# Reading a nanobody interface on HPr

The binder covers a surface of an HPr family phosphocarrier protein from a Lachnospiraceae bacterium, where two helical stretches and their neighbouring loops mix hydrophobic side chains with polar and acidic ones. It is a nanobody of 120 residues, numbered sequentially along the chain rather than by an antibody scheme.

Target sequence: MLKKTVTIGMANGLDANEIAVLVQKSCKYSASVHLQIGTKKVNAKSIMGMLNICEAKGTEITLICDGSDEEKALNDIAAYIESGK

Starting nanobody: QVQLQESGGGLVQPGGSLRLSCTASESNFIIASWGWYRQISGKERELVARIVRAGSRTDYSDSVKGRFTITRDNTKNTVYLQMNSLKRGDTAVYYCNANIVLFLRGYDIWGQGTQVTVSS

Structure prediction before any mutation:
């Protein structure tokens, strides 16, 4: 299990398109992927779960990846959240 | 087909108030956020206010903070903009925006616009 605090760098924050892309990226990995802010923890592979986190640019969130490809998942998803790319 | 229907625009004197509303047609999509934008004649469309579907997060442009309030009713698929202390510089076409998720893709859906004119 790997954890990393990331700062949302996407201009629109986590809005519909950014959430959809993040879910698609998360689903490529066998590792579990979760995002946590405060006490709220959501499954990043669930579009419905992620729609409950619509955070703005500049917000810090914790990325949690746990599984055989957890390092690849963490690096790819963290880079996306921080740059939108 | 998703359509947004705005209402509540019109002519109002400086210092007056208007309330805009915007309703999405029923559809198989999920709204992630709502926005109100405006286009002042001769200028680009600009953000006025934005509200997320979940929680209470709102964003306002500096020019409307303290005068405008965005709210939503998720059960009616409706967003509102209460505009108080209106100024001549608020004259514009106001557009409703819904940022939606459909088939794991994000889309922006726009209304046709409603005219707000602030004039004595």
């Amino acid at each position: 299990m790997l954890k990393k605090t990331v700062t949302i760098g996407m201009a629109n924050g986590l809005d519909a398109n950014e959430i959809a892309v993040l879910v698609q990226k998360s689903c490529k990995y066998s590792a579990s992927v979760h995002l946590q802010i405060g006490t709220k923890k959501v499954n990043a592979k669930s579009i419905m779960g992620m729609l409950n986190i619509c955070e703005a640019k500049g917000t810090e969130i914790t990325l949690i990846c746990d599984g055989s490809d957890e390092e690849k998942a963490l690096n790819d998803i963290a880079a996306y959240i921080e740059s939108g790319k | 087909q998703v359509q947004l229907q705005e209402s509540g625009g019109g002519l109002v004197q400086p210092g007056g108030s208007l309330r805009l509303s915007c309703t999405a047609s029923e559809s198989n999509f999920i709204i992630a956020s709502w926005g109100w934008y405006r286009q002042i004649s001769g200028k680009e469309r600009e953000l006025v206010a934005r509200i997320v579907r979940a929680g209470s997060r709102t964003d306002y442009s500096d020019s409307v903070k303290g005068r405008f309030t965005i709210t939503r009713d998720n059960t009616k698929n409706t967003v509102y903009l209460q505009m108080n202390s209106l100024k001549r510089g608020d004259t514009a076409v106001y557009y409703c925006n819904a940022n939606i998720v459909l088939f794991l893709r994000g889309y922006d859906i726009w209304g046709q616009g409603t005219q707000v004119t602030v004039s004595s």

Every structure here, and every verdict on binding, comes from computation rather than measurement. Each candidate adds mutations to the baseline, the best design so far, and is compared with it.

## Candidate 1

Problem: Does serine 33 to leucine, in CDR1, raise, lower or preserve binding?

Solution: It raises predicted binding. The starting nanobody has no reliable placement on the target, whereas this one settles with Leu33 against the target's Asp15. The larger, nonpolar side chain probably supplies packing that serine cannot. This becomes the baseline.

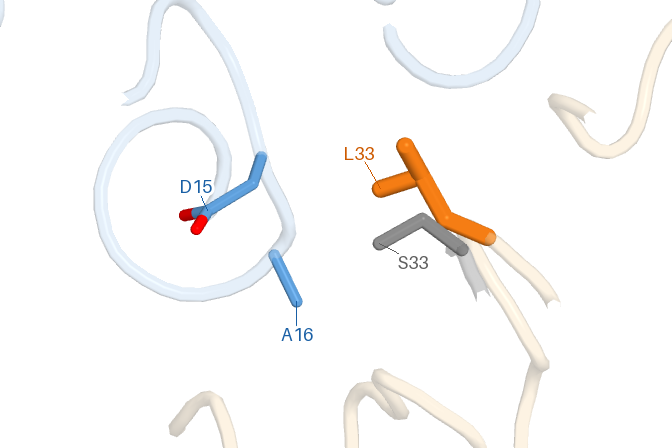
Serine 33 to leucine near the target's Asp15 and Ala16, with the old side chain gray, the new one orange and target residues blue. In every panel, a dashed line is a polar contact in that particular model; the discussion ignores those that don't recur across predictions.

## Candidate 2

Problem: Is binding better or worse with leucine 33 to alanine, arginine 57 to tyrosine and isoleucine 100 to proline?

Solution: Far worse, by prediction, with no dependable binding geometry. In the baseline, Leu33 meets the target's Asp15, and Ile100 in CDR3 grazes its Ala16. Arg57 in CDR2 hydrogen-bonds to the target's Cys54 backbone and lies against Glu55 and Ala56. Any of the mutations could be responsible.

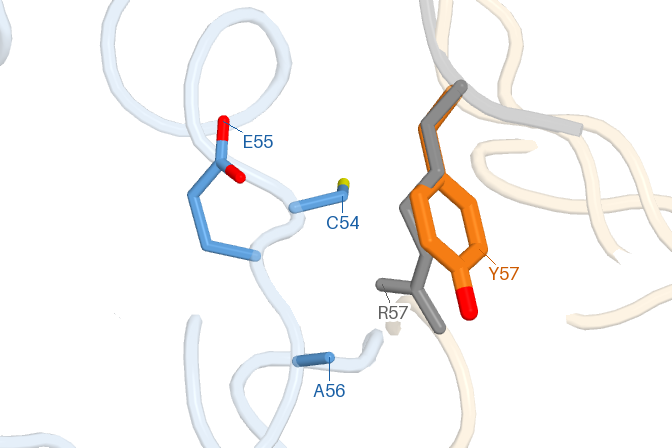
Arginine 57 to tyrosine, overlaid on the baseline complex, with the target's Cys54, Glu55 and Ala56.

## Candidate 3

Problem: Should asparagine 99 to histidine, leucine 104 to valine and arginine 105 to tyrosine, all in CDR3, keep, gain or lose binding?

Solution: They are likely to lose much of it, and placement becomes uncertain. Asn99 normally fits against the target's Asp15 and Ala16, hydrogen-bonding to the latter's backbone. Leu104 reaches the target's Ile47 and bonds through its own backbone to Gln24, while Arg105 only brushes Ala20. Histidine may fit poorly, or valine may be too short.

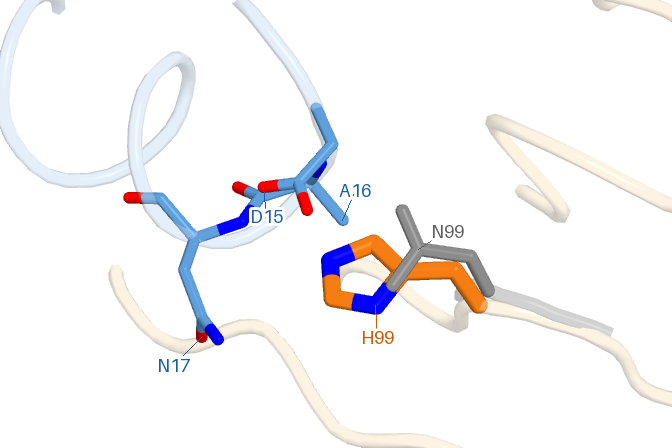
Asparagine 99 to histidine, overlaid on the baseline complex, with the target's Asp15, Ala16 and Asn17.

## Candidate 4

Problem: Do asparagine 28 to aspartate, leucine 33 to serine and valine 52 to glycine raise, lower or preserve binding?

Solution: They lower predicted binding and leave the complex unresolved. Asn28 in CDR1 has no lasting contact to lose, but Val52 in CDR2 rests on the target's Cys54. Restoring Ser33 undoes the earlier gain, which might alone account for the drop.

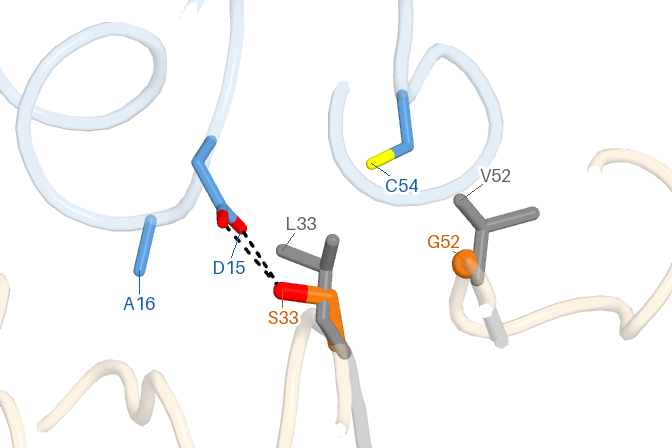
Leucine 33 to serine and valine 52 to glycine, with the target's Asp15, Ala16 and Cys54.

## Candidate 5

Problem: Is binding better or worse with isoleucine 100 to methionine, glycine 106 to tyrosine and tyrosine 107 to phenylalanine?

Solution: Far worse in the model, which finds no convincing arrangement. Of these CDR3 residues, Ile100 skims the target's Ala16, Gly106 skims Ala16 and Asn17, and Tyr107 makes no regular contact. A ring replacing glycine could crowd the helix or reshape CDR3, though that mutation is not tested alone.

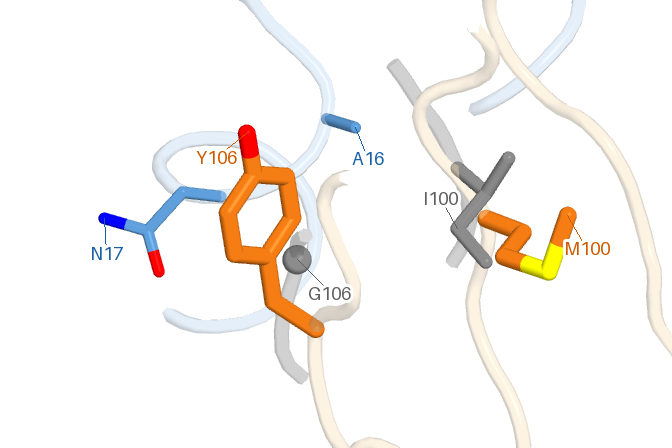
Glycine 106 to tyrosine and isoleucine 100 to methionine, with the target's Ala16 and Asn17.

## Candidate 6

Problem: Should isoleucine 30 to leucine and tryptophan 34 to methionine, both in CDR1, keep, gain or lose binding?

Solution: A large gain is expected. Residue 30 shifts from the target's Met48 and Leu51 to its Ile47 and Leu51, while residue 34 has no steady contact in either form. Arg57 gains a salt bridge to the target's Asp15 and a hydrogen bond to its Asn12 backbone. Arg53 stops resting on the target's Leu51, and Asn99 on its Asp15. The nanobody seems to reseat itself, but neither mutation can be credited alone. Both enter the baseline.

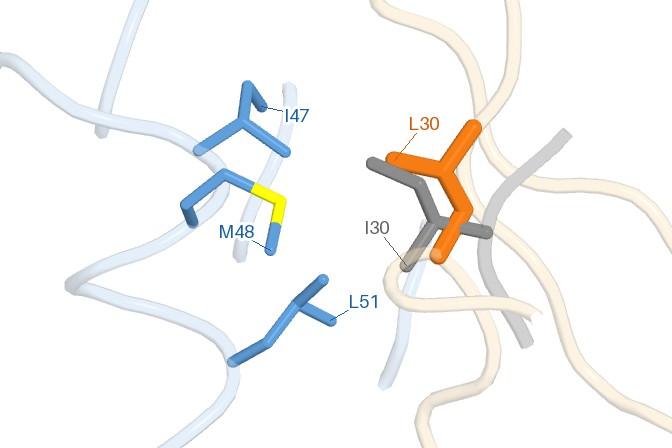
Isoleucine 30 to leucine, with the target's Ile47, Met48 and Leu51.

## Candidate 7

Problem: Does leucine 104 to glycine raise, lower or preserve binding?

Solution: It lowers predicted binding sharply. The backbone hydrogen bond to the target's Gln24 survives, but packing against Gln24 and Ile47 disappears. This single mutation suggests that the hydrophobic side chain matters greatly, although glycine may also loosen the loop.

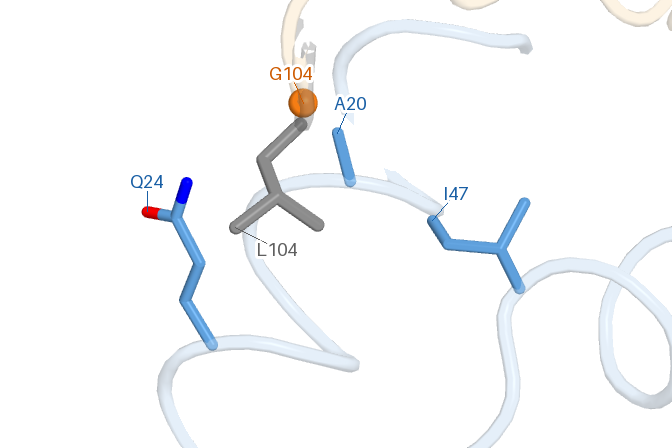
Leucine 104 to glycine, with the target's Ala20, Gln24 and Ile47.

## Candidate 8

Problem: Is binding better or worse with leucine 30 to threonine, arginine 50 to glycine and leucine 104 to isoleucine?

Solution: Far worse, as computed, and the nanobody has no clear position. Glycine cannot replace the salt bridge from Arg50, in CDR2, to the target's Asp15. The other mutations put branching close to the backbone where Leu30 meets the target's Ile47 and Leu51, and where Leu104 meets its Gln24 and Ile47. Their effects cannot be separated.

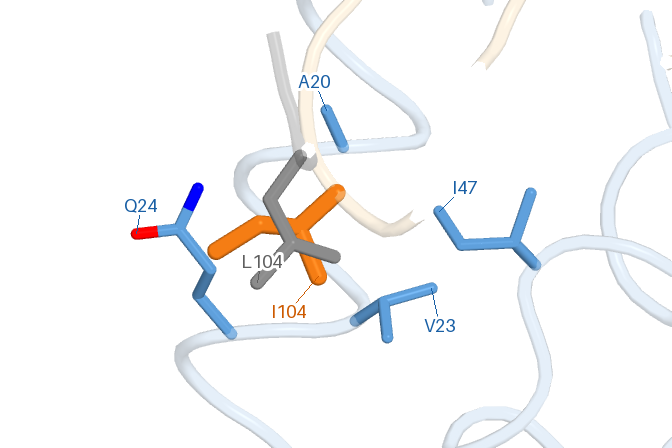
Leucine 104 to isoleucine, overlaid on the baseline complex, with the target's Ala20, Val23, Gln24 and Ile47.

## Candidate 9

Problem: Should leucine 33 to methionine and arginine 57 to isoleucine keep, gain or lose binding?

Solution: A heavy loss is likely, with no trustworthy complex emerging. Isoleucine offers neither Arg57's charge for the target's Asp15 nor its hydrogen bonds to the backbone of Asn12 and Cys54. That is a plausible cause, but methionine could also disturb residue 33's fit against the same aspartate.

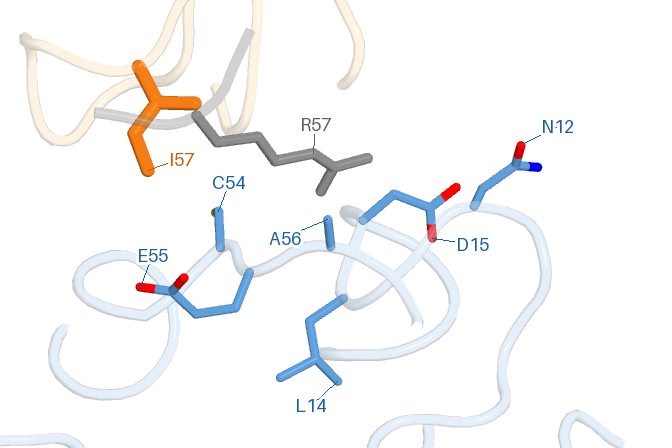
Arginine 57 to isoleucine, with the target's Asn12, Leu14, Asp15, Cys54, Glu55 and Ala56.

## Candidate 10

Problem: Do leucine 104 to phenylalanine and glycine 106 to lysine raise, lower or preserve binding?

Solution: They greatly lower predicted binding, and docking becomes unreliable. Leu104 already fits against the target's Gln24 and Ile47, and Gly106 passes lightly over its Ala16, Asn17 and Ala20. Both replacements add bulk, so crowding is a reasonable guess.

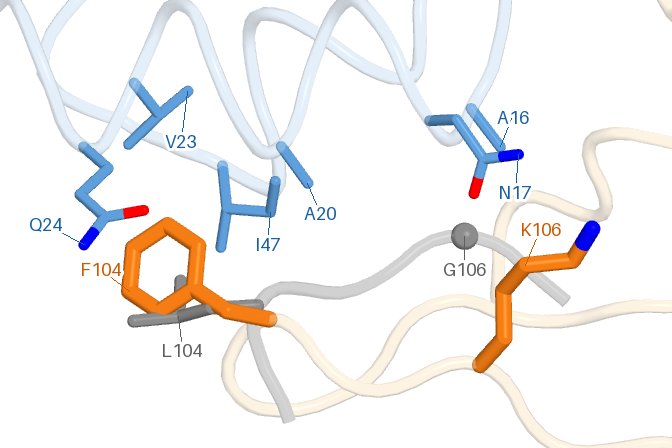
Leucine 104 to phenylalanine and glycine 106 to lysine, with the target's Ala16, Asn17, Ala20, Val23, Gln24 and Ile47.

## Candidate 11

Problem: Is binding better or worse with valine 52 to asparagine?

Solution: Neither; predicted binding looks about equal. Residue 52 trades packing on the target's Cys54 for a hydrogen bond to its backbone. Ser56 also bonds to the target's Glu55, and Arg53 returns to its Leu51. The new contacts apparently offset the old one, and the baseline keeps valine.

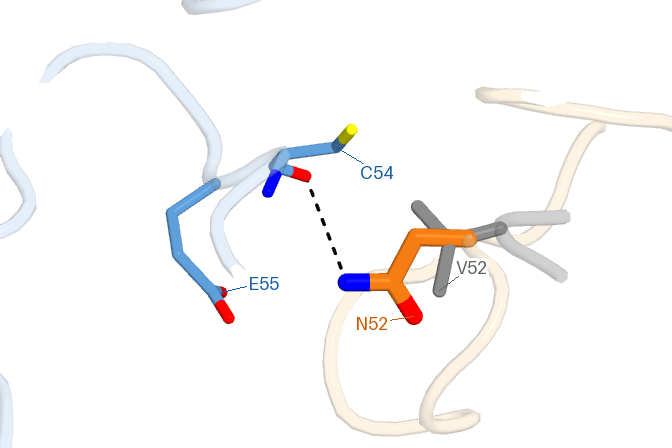
Valine 52 to asparagine, with the target's Cys54 and Glu55.

## Candidate 12

Problem: Should leucine 33 to tyrosine keep, gain or lose binding?

Solution: It is expected to lose a great deal. Tyr33 still lies against the target's Asp15, but Arg50 and Arg57 lose their salt bridges to that residue, and Arg57 loses its bond to the target's Asn12 backbone. Arg53's renewed contact with the target's Leu51 does not compensate. The ring probably keeps the arginines from their partners.

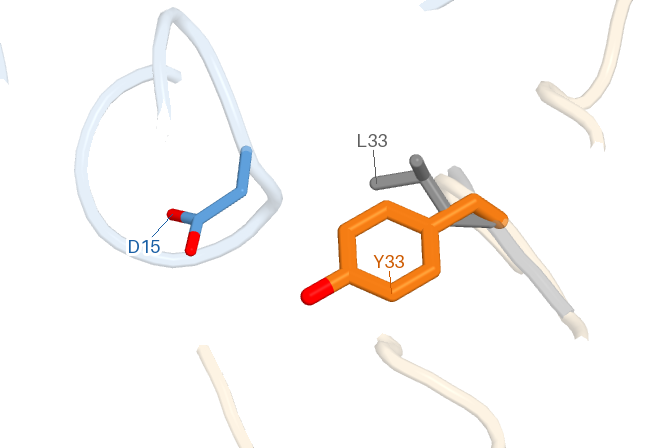
Leucine 33 to tyrosine, with the target's Asp15.

## Candidate 13

Problem: Do phenylalanine 29 to alanine, leucine 30 to isoleucine and isoleucine 100 to leucine raise, lower or preserve binding?

Solution: They lower predicted binding greatly. Residue 29, in CDR1, has no consistent contact before or after, and residue 100 still grazes the target's Ala16. Residue 30 moves from the target's Ile47 back to Met48, retaining Leu51. These modest shifts do not explain so large a drop.

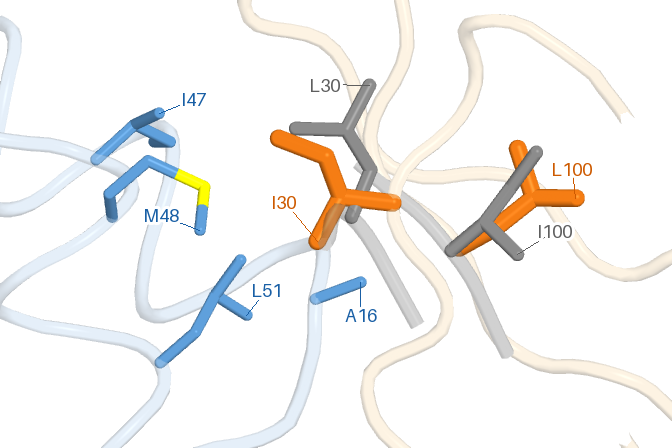
Leucine 30 to isoleucine and isoleucine 100 to leucine, with the target's Ala16, Ile47, Met48 and Leu51.

## Candidate 14

Problem: Is binding better or worse with alanine 32 to proline and arginine 50 to serine?

Solution: Far worse, by prediction, without a settled orientation. Ala32 in CDR1 sits against the target's Ala16, and proline could distort that fit. Serine lacks the reach and charge of Arg50 for the target's Asp15. Either change could suffice.

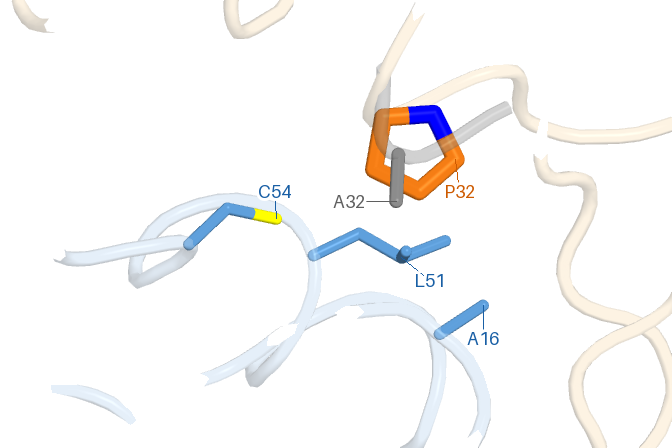
Alanine 32 to proline, overlaid on the baseline complex, with the target's Ala16, Leu51 and Cys54.

## Candidate 15

Problem: Should phenylalanine 29 to alanine, leucine 30 to alanine and phenylalanine 103 to asparagine keep, gain or lose binding?

Solution: They are likely to gain binding. Residue 29 and CDR3 residue 103 make no sustained target contact in either form. Ala30 only brushes the target's Ile47, Met48 and Leu51, so close packing there appears dispensable. The contacts do not explain the gain, which may involve loop shape. All three mutations join the baseline.

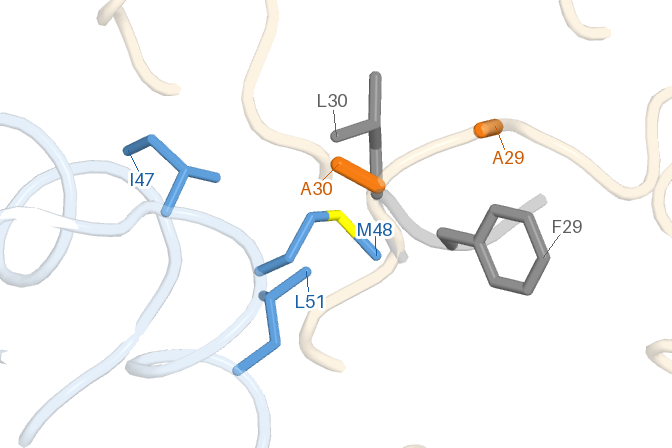
Leucine 30 to alanine and phenylalanine 29 to alanine, with the target's Ile47, Met48 and Leu51.

## Candidate 16

Problem: Do leucine 33 to glycine, arginine 57 to serine and leucine 104 to isoleucine raise, lower or preserve binding?

Solution: They lower predicted binding steeply, leaving placement in doubt. Glycine removes the side chain covering the target's Asp15. Serine is probably too short to replace Arg57, now bonded to the target's backbone at Asn12, Cys54 and Glu55. Isoleucine changes the shape presented to its Gln24 and Ile47. No single cause stands out.

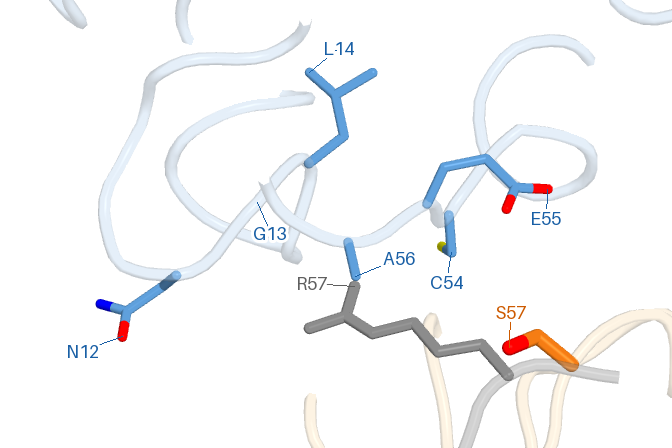
Arginine 57 to serine, with the target's Asn12, Gly13, Leu14, Cys54, Glu55 and Ala56.

## Candidate 17

Problem: Is binding better or worse with alanine 32 to arginine, alanine 54 to arginine and isoleucine 100 to leucine?

Solution: Far worse in the model, with no credible fit. Ala32 and Ile100 adjoin the target's Ala16, the latter only lightly, and Ala54 in CDR2 touches the target's Asn52. Long, charged arginines may not fit where alanines do, though the leucine could also contribute.

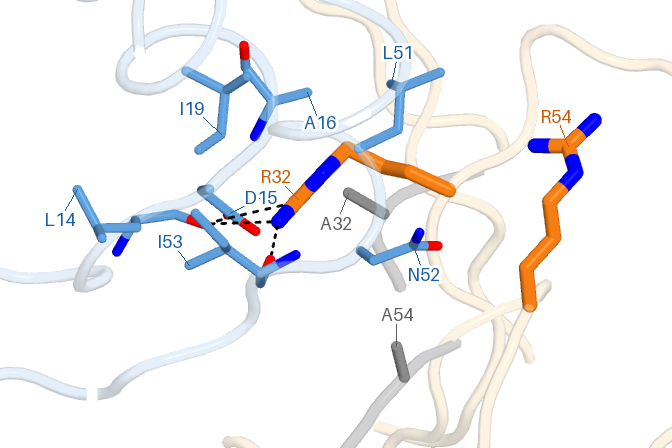
Alanine 32 to arginine and alanine 54 to arginine, with the target's Leu14, Asp15, Ala16, Ile19, Leu51, Asn52 and Ile53.

## The best design

Candidate 15 is the best overall, carrying Ala29, Ala30, Leu33, Met34 and Asn103. Its predicted binding is far better than the starting nanobody's, and its interface is modelled with confidence.

Final nanobody: QVQLQESGGGLVQPGGSLRLSCTASESNAAIALMGWYRQISGKERELVARIVRAGSRTDYSDSVKGRFTITRDNTKNTVYLQMNSLKRGDTAVYYCNANIVLNLRGYDIWGQGTQVTVSS

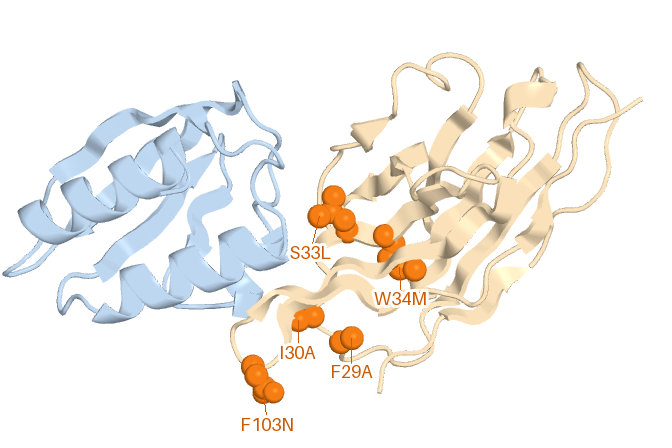
The whole final complex, with the target pale blue, the binder pale orange and side chains that differ from the start as orange spheres.

## What this target wants

Around the target's Asp15, the predictions favor a medium-sized hydrophobic side chain with a positive charge nearby. Leu33 supplies the packing, and Arg50 supplies the salt bridge while also bonding to the target's Asn12 backbone. Arg57 reaches the target's loop backbone at Asn12, Cys54 and Glu55. Every candidate replacing either arginine fares far worse, though always with other mutations present.

Along the helices, the predictions favor Leu104 against the target's Gln24 and Ile47, with Val101 on its Ala16 and Ile47. Small Ala32 and hydrogen-bonding Asn99 also meet the target's Ala16, and Ala54 meets its Asn52. Binder position 52 accepts valine or asparagine, and position 30 can be as small as alanine.

The clearest things to avoid are serine or tyrosine at binder position 33 and glycine at 104. Bulky side chains at 32, 54 and 106 also look unfavorable, but that evidence comes only from combined mutations.